Researcher: An arginine on a helix stands out at this site on the Mth938-like domain-containing protein from Caldichromatium japonicum. The binder is a nanobody, numbered sequentially along its chain.

Target: MKFAEIEQTEGHLVEAHGPGWVRISGQRYTQGLILTPAEIVSPWGPACASELDLEHLLDLTRFAPEVILIGTGQTTALLDPLLQAPFIQQRIGVEWMTTAAACRTYNILVAEGRRVVAALIID

Starting nanobody: QVQLQESGGGLVQPGGSLRLSCAASGDVRSIEDVGWYRQSPGKQRELVATIDNKGYANHVYSVKGRFTISRENAKNAWYLQMNSLKPEDTGVYYCHAGTYTGDDSWGQGTQVTVSS

Backbone model:
Amino acid sequence: MKFAEIEQTEGHLVEAHGPGWVRISGQRYTQGLILTPAEIVSPWGPACASELDLEHLLDLTRFAPEVILIGTGQTTALLDPLLQAPFIQQRIGVEWMTTAAACRTYNILVAEGRRVVAALIID
Amino acid sequence: QVQLQESGGGLVQPGGSLRLSCAASGDVRSIEDVGWYRQSPGKQRELVATIDNKGYANHVYSVKGRFTISRENAKNAWYLQMNSLKPEDTGVYYCHAGTYTGDDSWGQGTQVTVSS
């Protein structure tokens, strides 16, 4: 049946990105957001990566991720390593990179069937 | 278009070391980031490490302190130095390049086997 396969592509994936924006499922976002295959939460988080705190990251656990990807903006921000500590015992990976790399990594891991939450700072 | 070729895999004893190489050709100036992924038998592919075009690297927790991703700019090559290898590191390792043109590229993979 030709249309069952089309429905498998309805999960949210990043279509495009550029300075100050990402496009997901036909919509352009210019504010920070949480991205999962099932939903997009925008606005979310601080305007810059240096303002990320543990409360922001703990909010992401409600999506039951095995990997949390942090897009820190156009450049890689150095985050406090202590932010990872509560997640190690739960076997949740917390990885940060540029927002461009996070978009690519998100699409890859979702295509592999991983439970991924991307938190994207858009600057 | 970017083409990627991995090399350097092999059979090694636990505690041993390997150095994987990823050579890029084609539109190499379009590359914004490179990542290493691995796929263990019967499992989904997972991220191992990434490096951006400014040299900032990120390694997943399970390999921190044992693996190091690096870049050799003059050769358009990326490396994964793998030390203190464990049996759970066994799998096929893939190099991935993300480009600003949107055309991602994968290598064909190189096998790493850690066996006592």

How do they meet?

Modeller: That arginine, the target's Arg104, forms salt bridges with the binder's Glu32, Asp33 and Asp104. The nanobody's CDR2 lies against the target's Thr76 and Glu95, while its framework meets Ile88, Ile108 and Glu112. Every structure and binding effect here, however plausible, is computed rather than measured. The best design so far serves as each mutant's parent.

Researcher: Would N58R with T99E hurt the binder's grip?

Modeller: Yes, predicted binding is much weaker. In the parent, CDR2's Asn58 hydrogen-bonds to the target's Glu95, and the backbone of CDR3's Thr99 bonds to Arg104. Both new charges look complementary, yet the mutant finds no reliable pose, and neither mutation can be blamed separately.

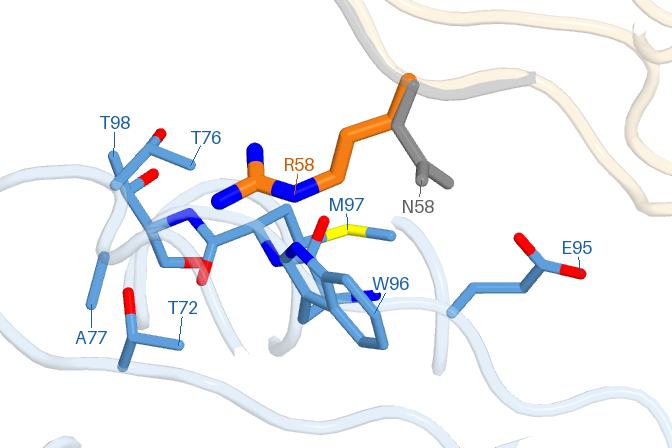
N58R overlaid on the parent's pose near the target's Glu95 and Trp96, with the old side chain gray, the new one orange and target residues blue. These views use one predicted model apiece and draw its polar contacts as dashes; a bond that most other predictions lack is treated as absent in the text.

Researcher: Is D33S with K54G better, worse or equivalent?

Modeller: Far worse, by prediction, with no dependable placement. Asp33 in CDR1 rests against the target's Ala101 and pairs with Arg104, whereas Lys54 in CDR2 only grazes the target. Serine cannot form that salt bridge, which makes it the likelier culprit.

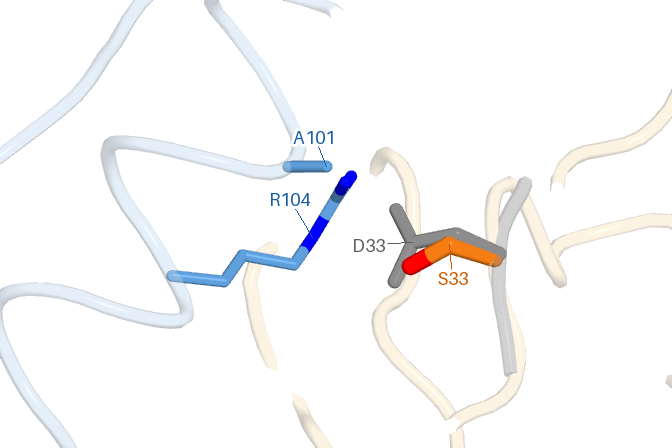
D33S overlaid on the parent's pose, beside the target's Ala101 and Arg104.

Researcher: Does E32D undermine what the parent does well?

Modeller: Yes, severely, in the model. Glu32 in CDR1 lies against the target's Arg104 and pairs with its charge. Aspartate is equally charged but one carbon shorter, so reach may be the difficulty in this parent, though the pose is too uncertain to tell.

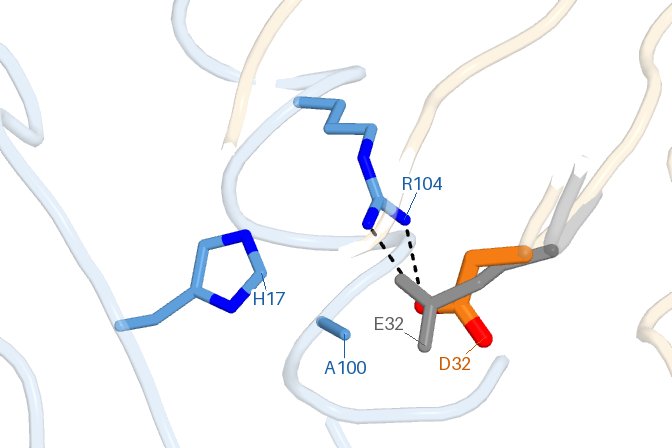
E32D with the target's His17, Ala100 and Arg104.

Researcher: What do D52E and H59N together mean for binding?

Modeller: Reduced predicted binding. Both sit in CDR2, where Asp52 hydrogen-bonds to the target's Thr76 and His59 only brushes Glu95. A longer acid might overshoot the threonine, but the mutant has no trustworthy pose to show that.

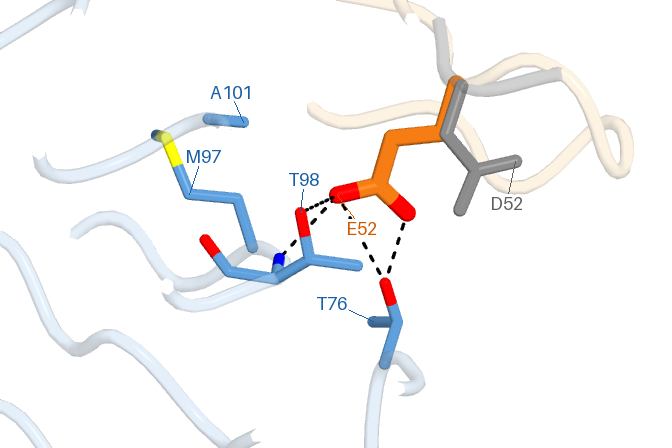
D52E with the target's Thr76, Met97, Thr98 and Ala101.

Researcher: Would you expect N58G with Y100E to destabilise the complex?

Modeller: Yes, it is predicted to be much less stable. Glycine removes the side chain at a position that bonds to the target's Glu95, while Tyr100 in CDR3 has only a glancing contact with Arg104. No clear arrangement emerges, and either mutation could be responsible.

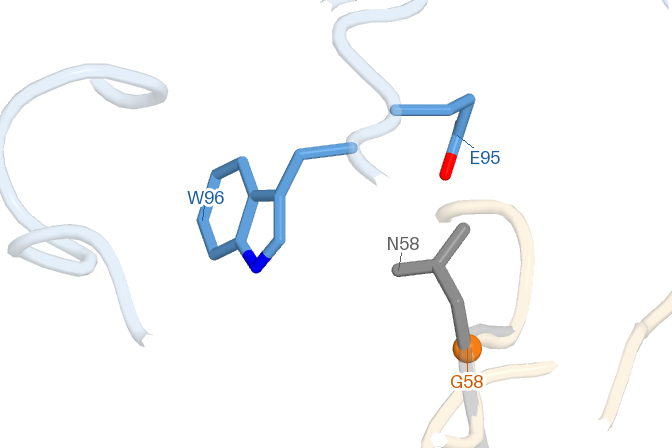
N58G overlaid on the parent's pose, beside the target's Glu95 and Trp96.

Researcher: Would N58H with T99L bind more weakly or more strongly?

Modeller: More strongly, the prediction says. His58 keeps the hydrogen bond to the target's Glu95 and also packs against Glu95 and Trp96, as suits a flat ring with polar nitrogens. Leu99 preserves the backbone bond to Arg104, although the binder's Glu32 loses its packing there. The added contacts point toward histidine, but the gain belongs to the pair, and both enter the new parent.

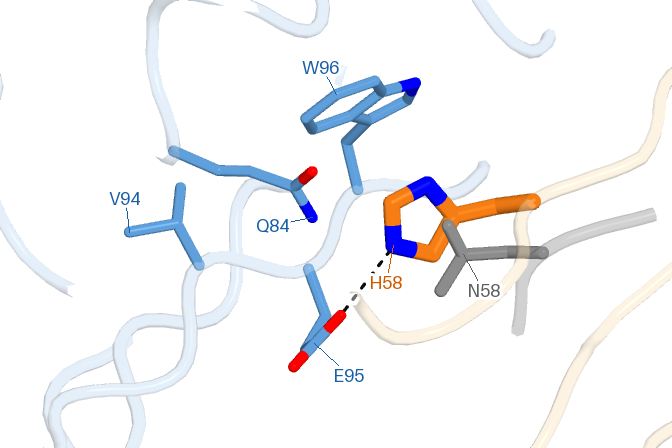
N58H with the target's Gln84, Val94, Glu95 and Trp96.

Researcher: Would Y56M hurt the grip?

Modeller: No, it is predicted to improve it greatly. This CDR2 position rests on the target's Thr76 both before and after, so the contacts don't explain the gain. Flexible methionine may fit the threonine more comfortably than a rigid ring does. Met56 is carried forward.

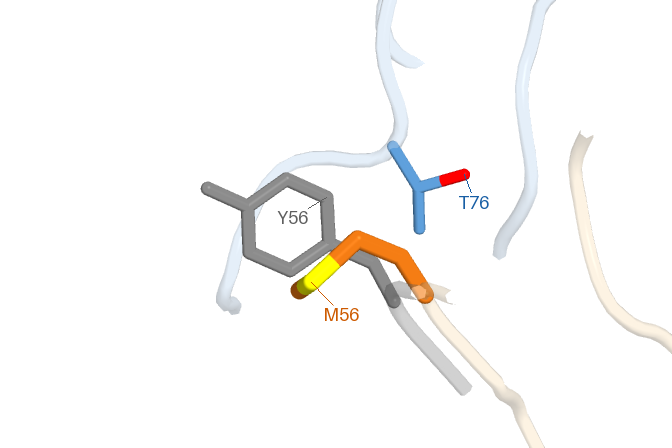
Y56M beside the target's Thr76.

Researcher: How do you rate D33S with Y100K?

Modeller: As a far worse binder in the model, without a settled pose. Serine again gives up Asp33's salt bridge to the target's Arg104. Lysine also puts a positive charge where Tyr100 skims that arginine, so lost attraction and added repulsion may both contribute.

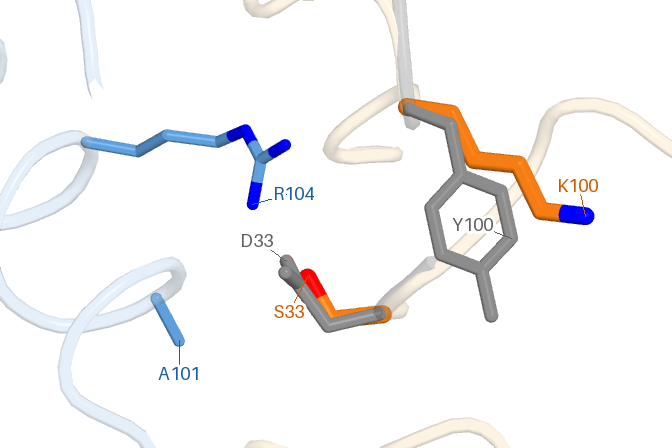
The D33S, Y100K mutant overlaid on the parent's pose, near the target's Ala101 and Arg104.

Researcher: Do D52S and H59R undermine the parent?

Modeller: Yes, predicted binding falls sharply. In this parent, Asp52 bonds to the target's Thr76 and also packs against Thr98, while His59 hardly reaches Glu95. Serine may be too short to replace the aspartate, but the mutant cannot be placed reliably, and the arginine could matter too.

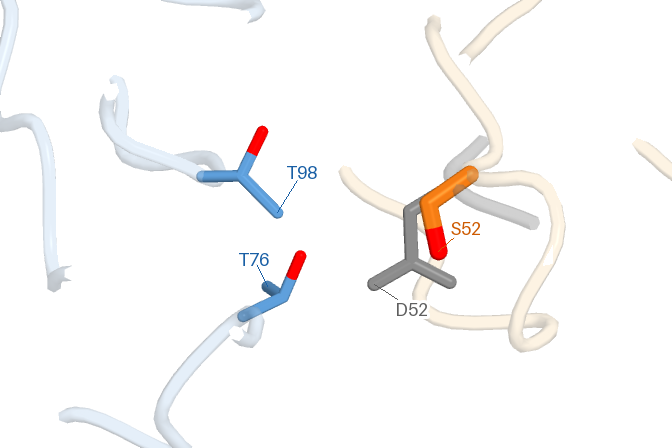
D52S overlaid on the parent's pose, beside the target's Thr76 and Thr98.

Researcher: What follows from E32D with D104G?

Modeller: Enhanced predicted binding. Asp32 keeps the salt bridge to the target's Arg104 and restores packing against it. The binder's own position 104, in CDR3, has no lasting contact in either this parent or the mutant. Its neighbour Asp103, however, now packs on the target's Phe3 and bonds to the backbone of Ala4, perhaps because glycine frees the loop. The binder's Tyr37 loses a hydrogen bond to Thr105, and Asp52 loses its packing on Thr98.

E32D alone fares badly in the starting design, so its effect evidently depends on the surrounding sequence. Both mutations pass into the parent.

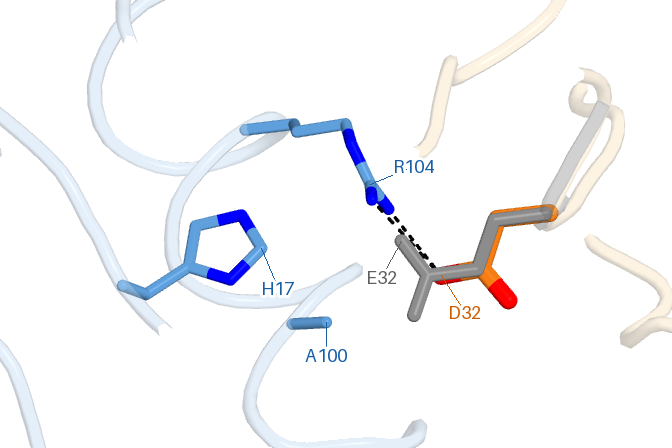
E32D with the target's His17, Ala100 and Arg104.

Researcher: Would H58N with Y100F destabilise the complex?

Modeller: Yes, markedly, according to the model, which finds no convincing pose. Returning to asparagine removes the ring that lies on the target's Glu95 and Trp96. Phenylalanine strips the hydroxyl from Tyr100, which only grazes the target's Met1 and Arg104. The result fits a useful role for His58 without isolating it.

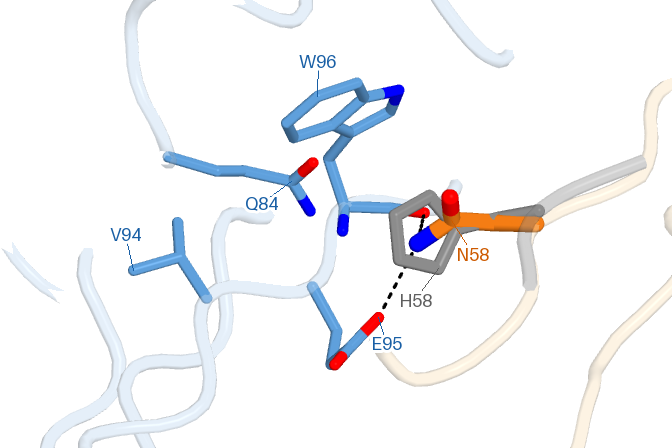
H58N with the target's Gln84, Val94, Glu95 and Trp96.

Researcher: Would G98R bind more weakly or more strongly?

Modeller: Much more weakly, most likely, and its predicted placement is unreliable. Gly98 in CDR3 makes only faint contact with the target's Arg104. A long, positive side chain could crowd and repel that arginine, or the loop may need glycine's backbone freedom.

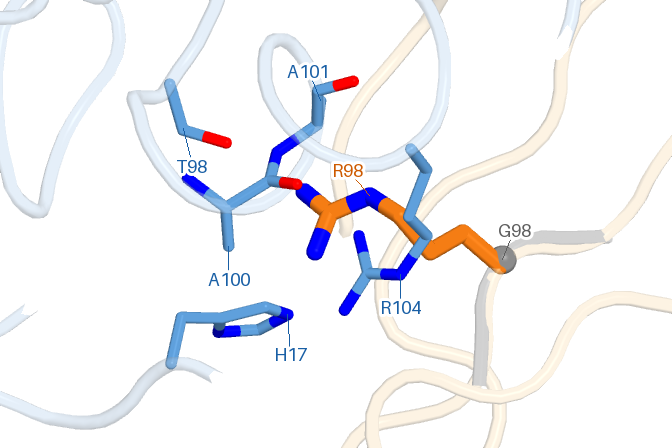
G98R overlaid on the parent's pose, near the target's Ala100, Ala101 and Arg104.

Researcher: Would D52E with G98S hurt the grip?

Modeller: Yes, the predicted loss is large, and no firm pose remains. Glutamate again lengthens the residue that bonds to the target's Thr76, while serine adds a small side chain near Arg104. Both positions feature in earlier setbacks, so either could account for this one.

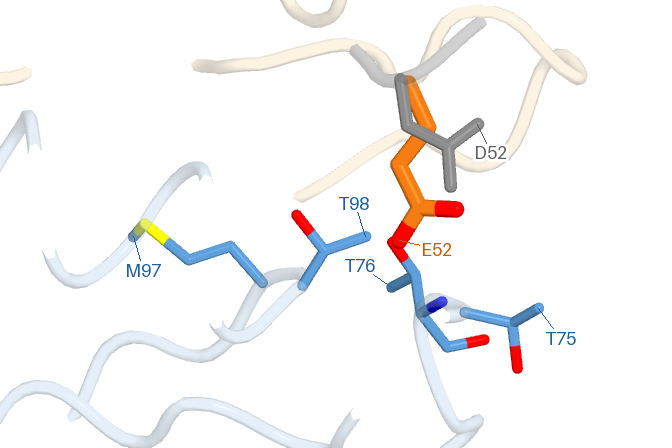
D52E overlaid on the parent's pose, near the target's Thr76, Met97 and Thr98.

Researcher: Is D33N with H96R better, worse or equivalent?

Modeller: Predicted to be far worse, with the binding mode unresolved. Asparagine keeps roughly the shape of Asp33 but lacks the charge that pairs with the target's Arg104. In CDR3, arginine replaces a histidine ring resting on the target's Ile108, a hydrophobic surface that probably suits a long, charged residue poorly.

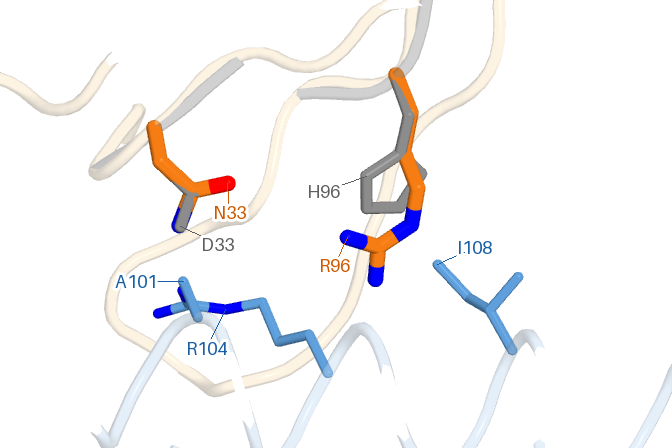
The D33N, H96R mutant overlaid on the parent's pose, near the target's Ala101, Arg104 and Ile108.

Researcher: Do G98Y and T101W undermine the parent?

Modeller: Yes, heavily, in the prediction. Tyr98 does pack against the target's Arg104, and His58 gains a bond to the backbone of Trp96. But Trp101 finds no consistent partner, where Thr101 brushes the target's Met1. The binder also loses the packing of Asp32 on Arg104, Leu47 on Glu95 and Asp103 on Phe3. The added bulk in CDR3 appears to displace more than it supplies.

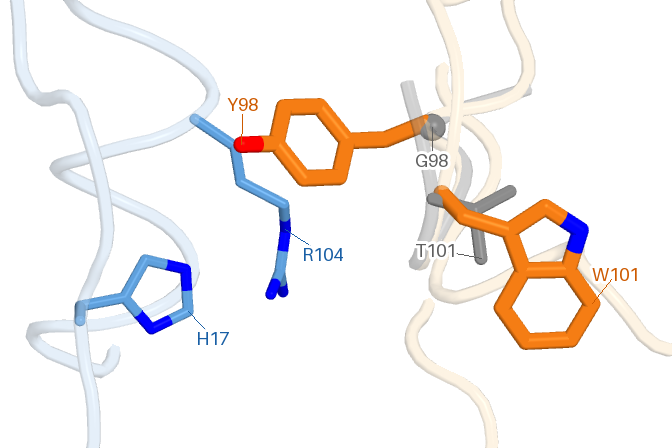
G98Y and T101W near the target's His17 and Arg104, with the parent overlaid on the mutant's pose.

Researcher: What does H58W do to binding?

Modeller: It greatly reduces predicted binding and leaves the pose in doubt. His58 combines a hydrogen bond to the target's Glu95 with packing on Glu95 and Trp96. Tryptophan also offers a ring and a donor, but it is probably too large or holds that donor in the wrong place.

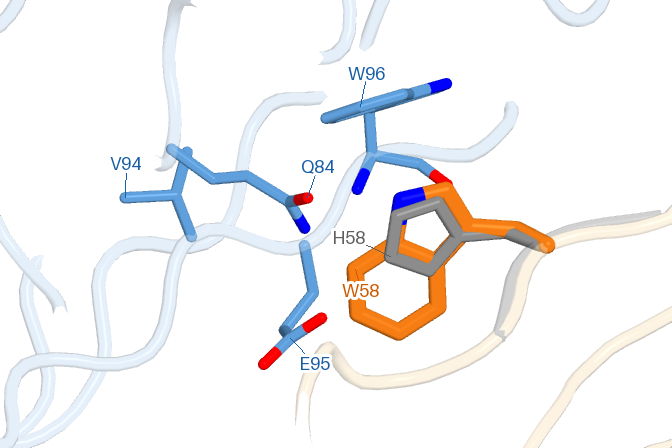
H58W overlaid on the parent's pose, near the target's Gln84, Val94, Glu95 and Trp96.

Researcher: Which design comes out best overall?

Modeller: The one carrying E32D, Y56M, N58H, T99L and D104G. Its interface is modelled with confidence, and its predicted binding is far better than that of the starting nanobody.

Final nanobody: QVQLQESGGGLVQPGGSLRLSCAASGDVRSIDDVGWYRQSPGKQRELVATIDNKGMAHHVYSVKGRFTISRENAKNAWYLQMNSLKPEDTGVYYCHAGLYTGDGSWGQGTQVTVSS

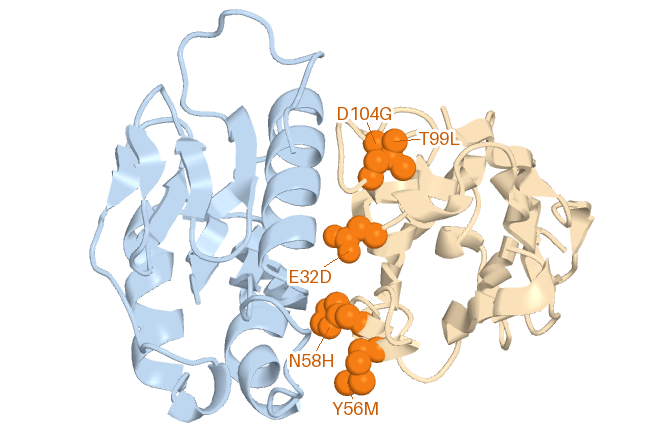
The whole final complex, with the target pale blue, the binder pale orange and side chains that differ from the start as orange spheres.

Researcher: So what does this target want from a binder?

Modeller: The predictions favor acidic side chains at binder positions 32 and 33 around the target's Arg104, supported by a backbone bond from position 99. In CDR2 they favor a short acid at 52 and flexible methionine at 56 against Thr76, with a compact, hydrogen-bonding histidine at 58 against Glu95 and Trp96. Methionine is the only gain traced to a single mutation.

The remaining modelled interface is worth preserving. The binder's Tyr37, His96 and Trp106 set rings against Ile108, Gln44 and Arg45 make polar contacts around Glu112, Leu47 and Val60 rest on Glu95, Tyr61 covers Ile88, and Asp103 reaches Phe3 and Ala4.

The predictions discourage replacing Gly98, enlarging position 58 to tryptophan and bringing positive charge near the target's Arg104. They also argue against neutralising Asp33 or changing Asp52, though that evidence comes only from paired mutations.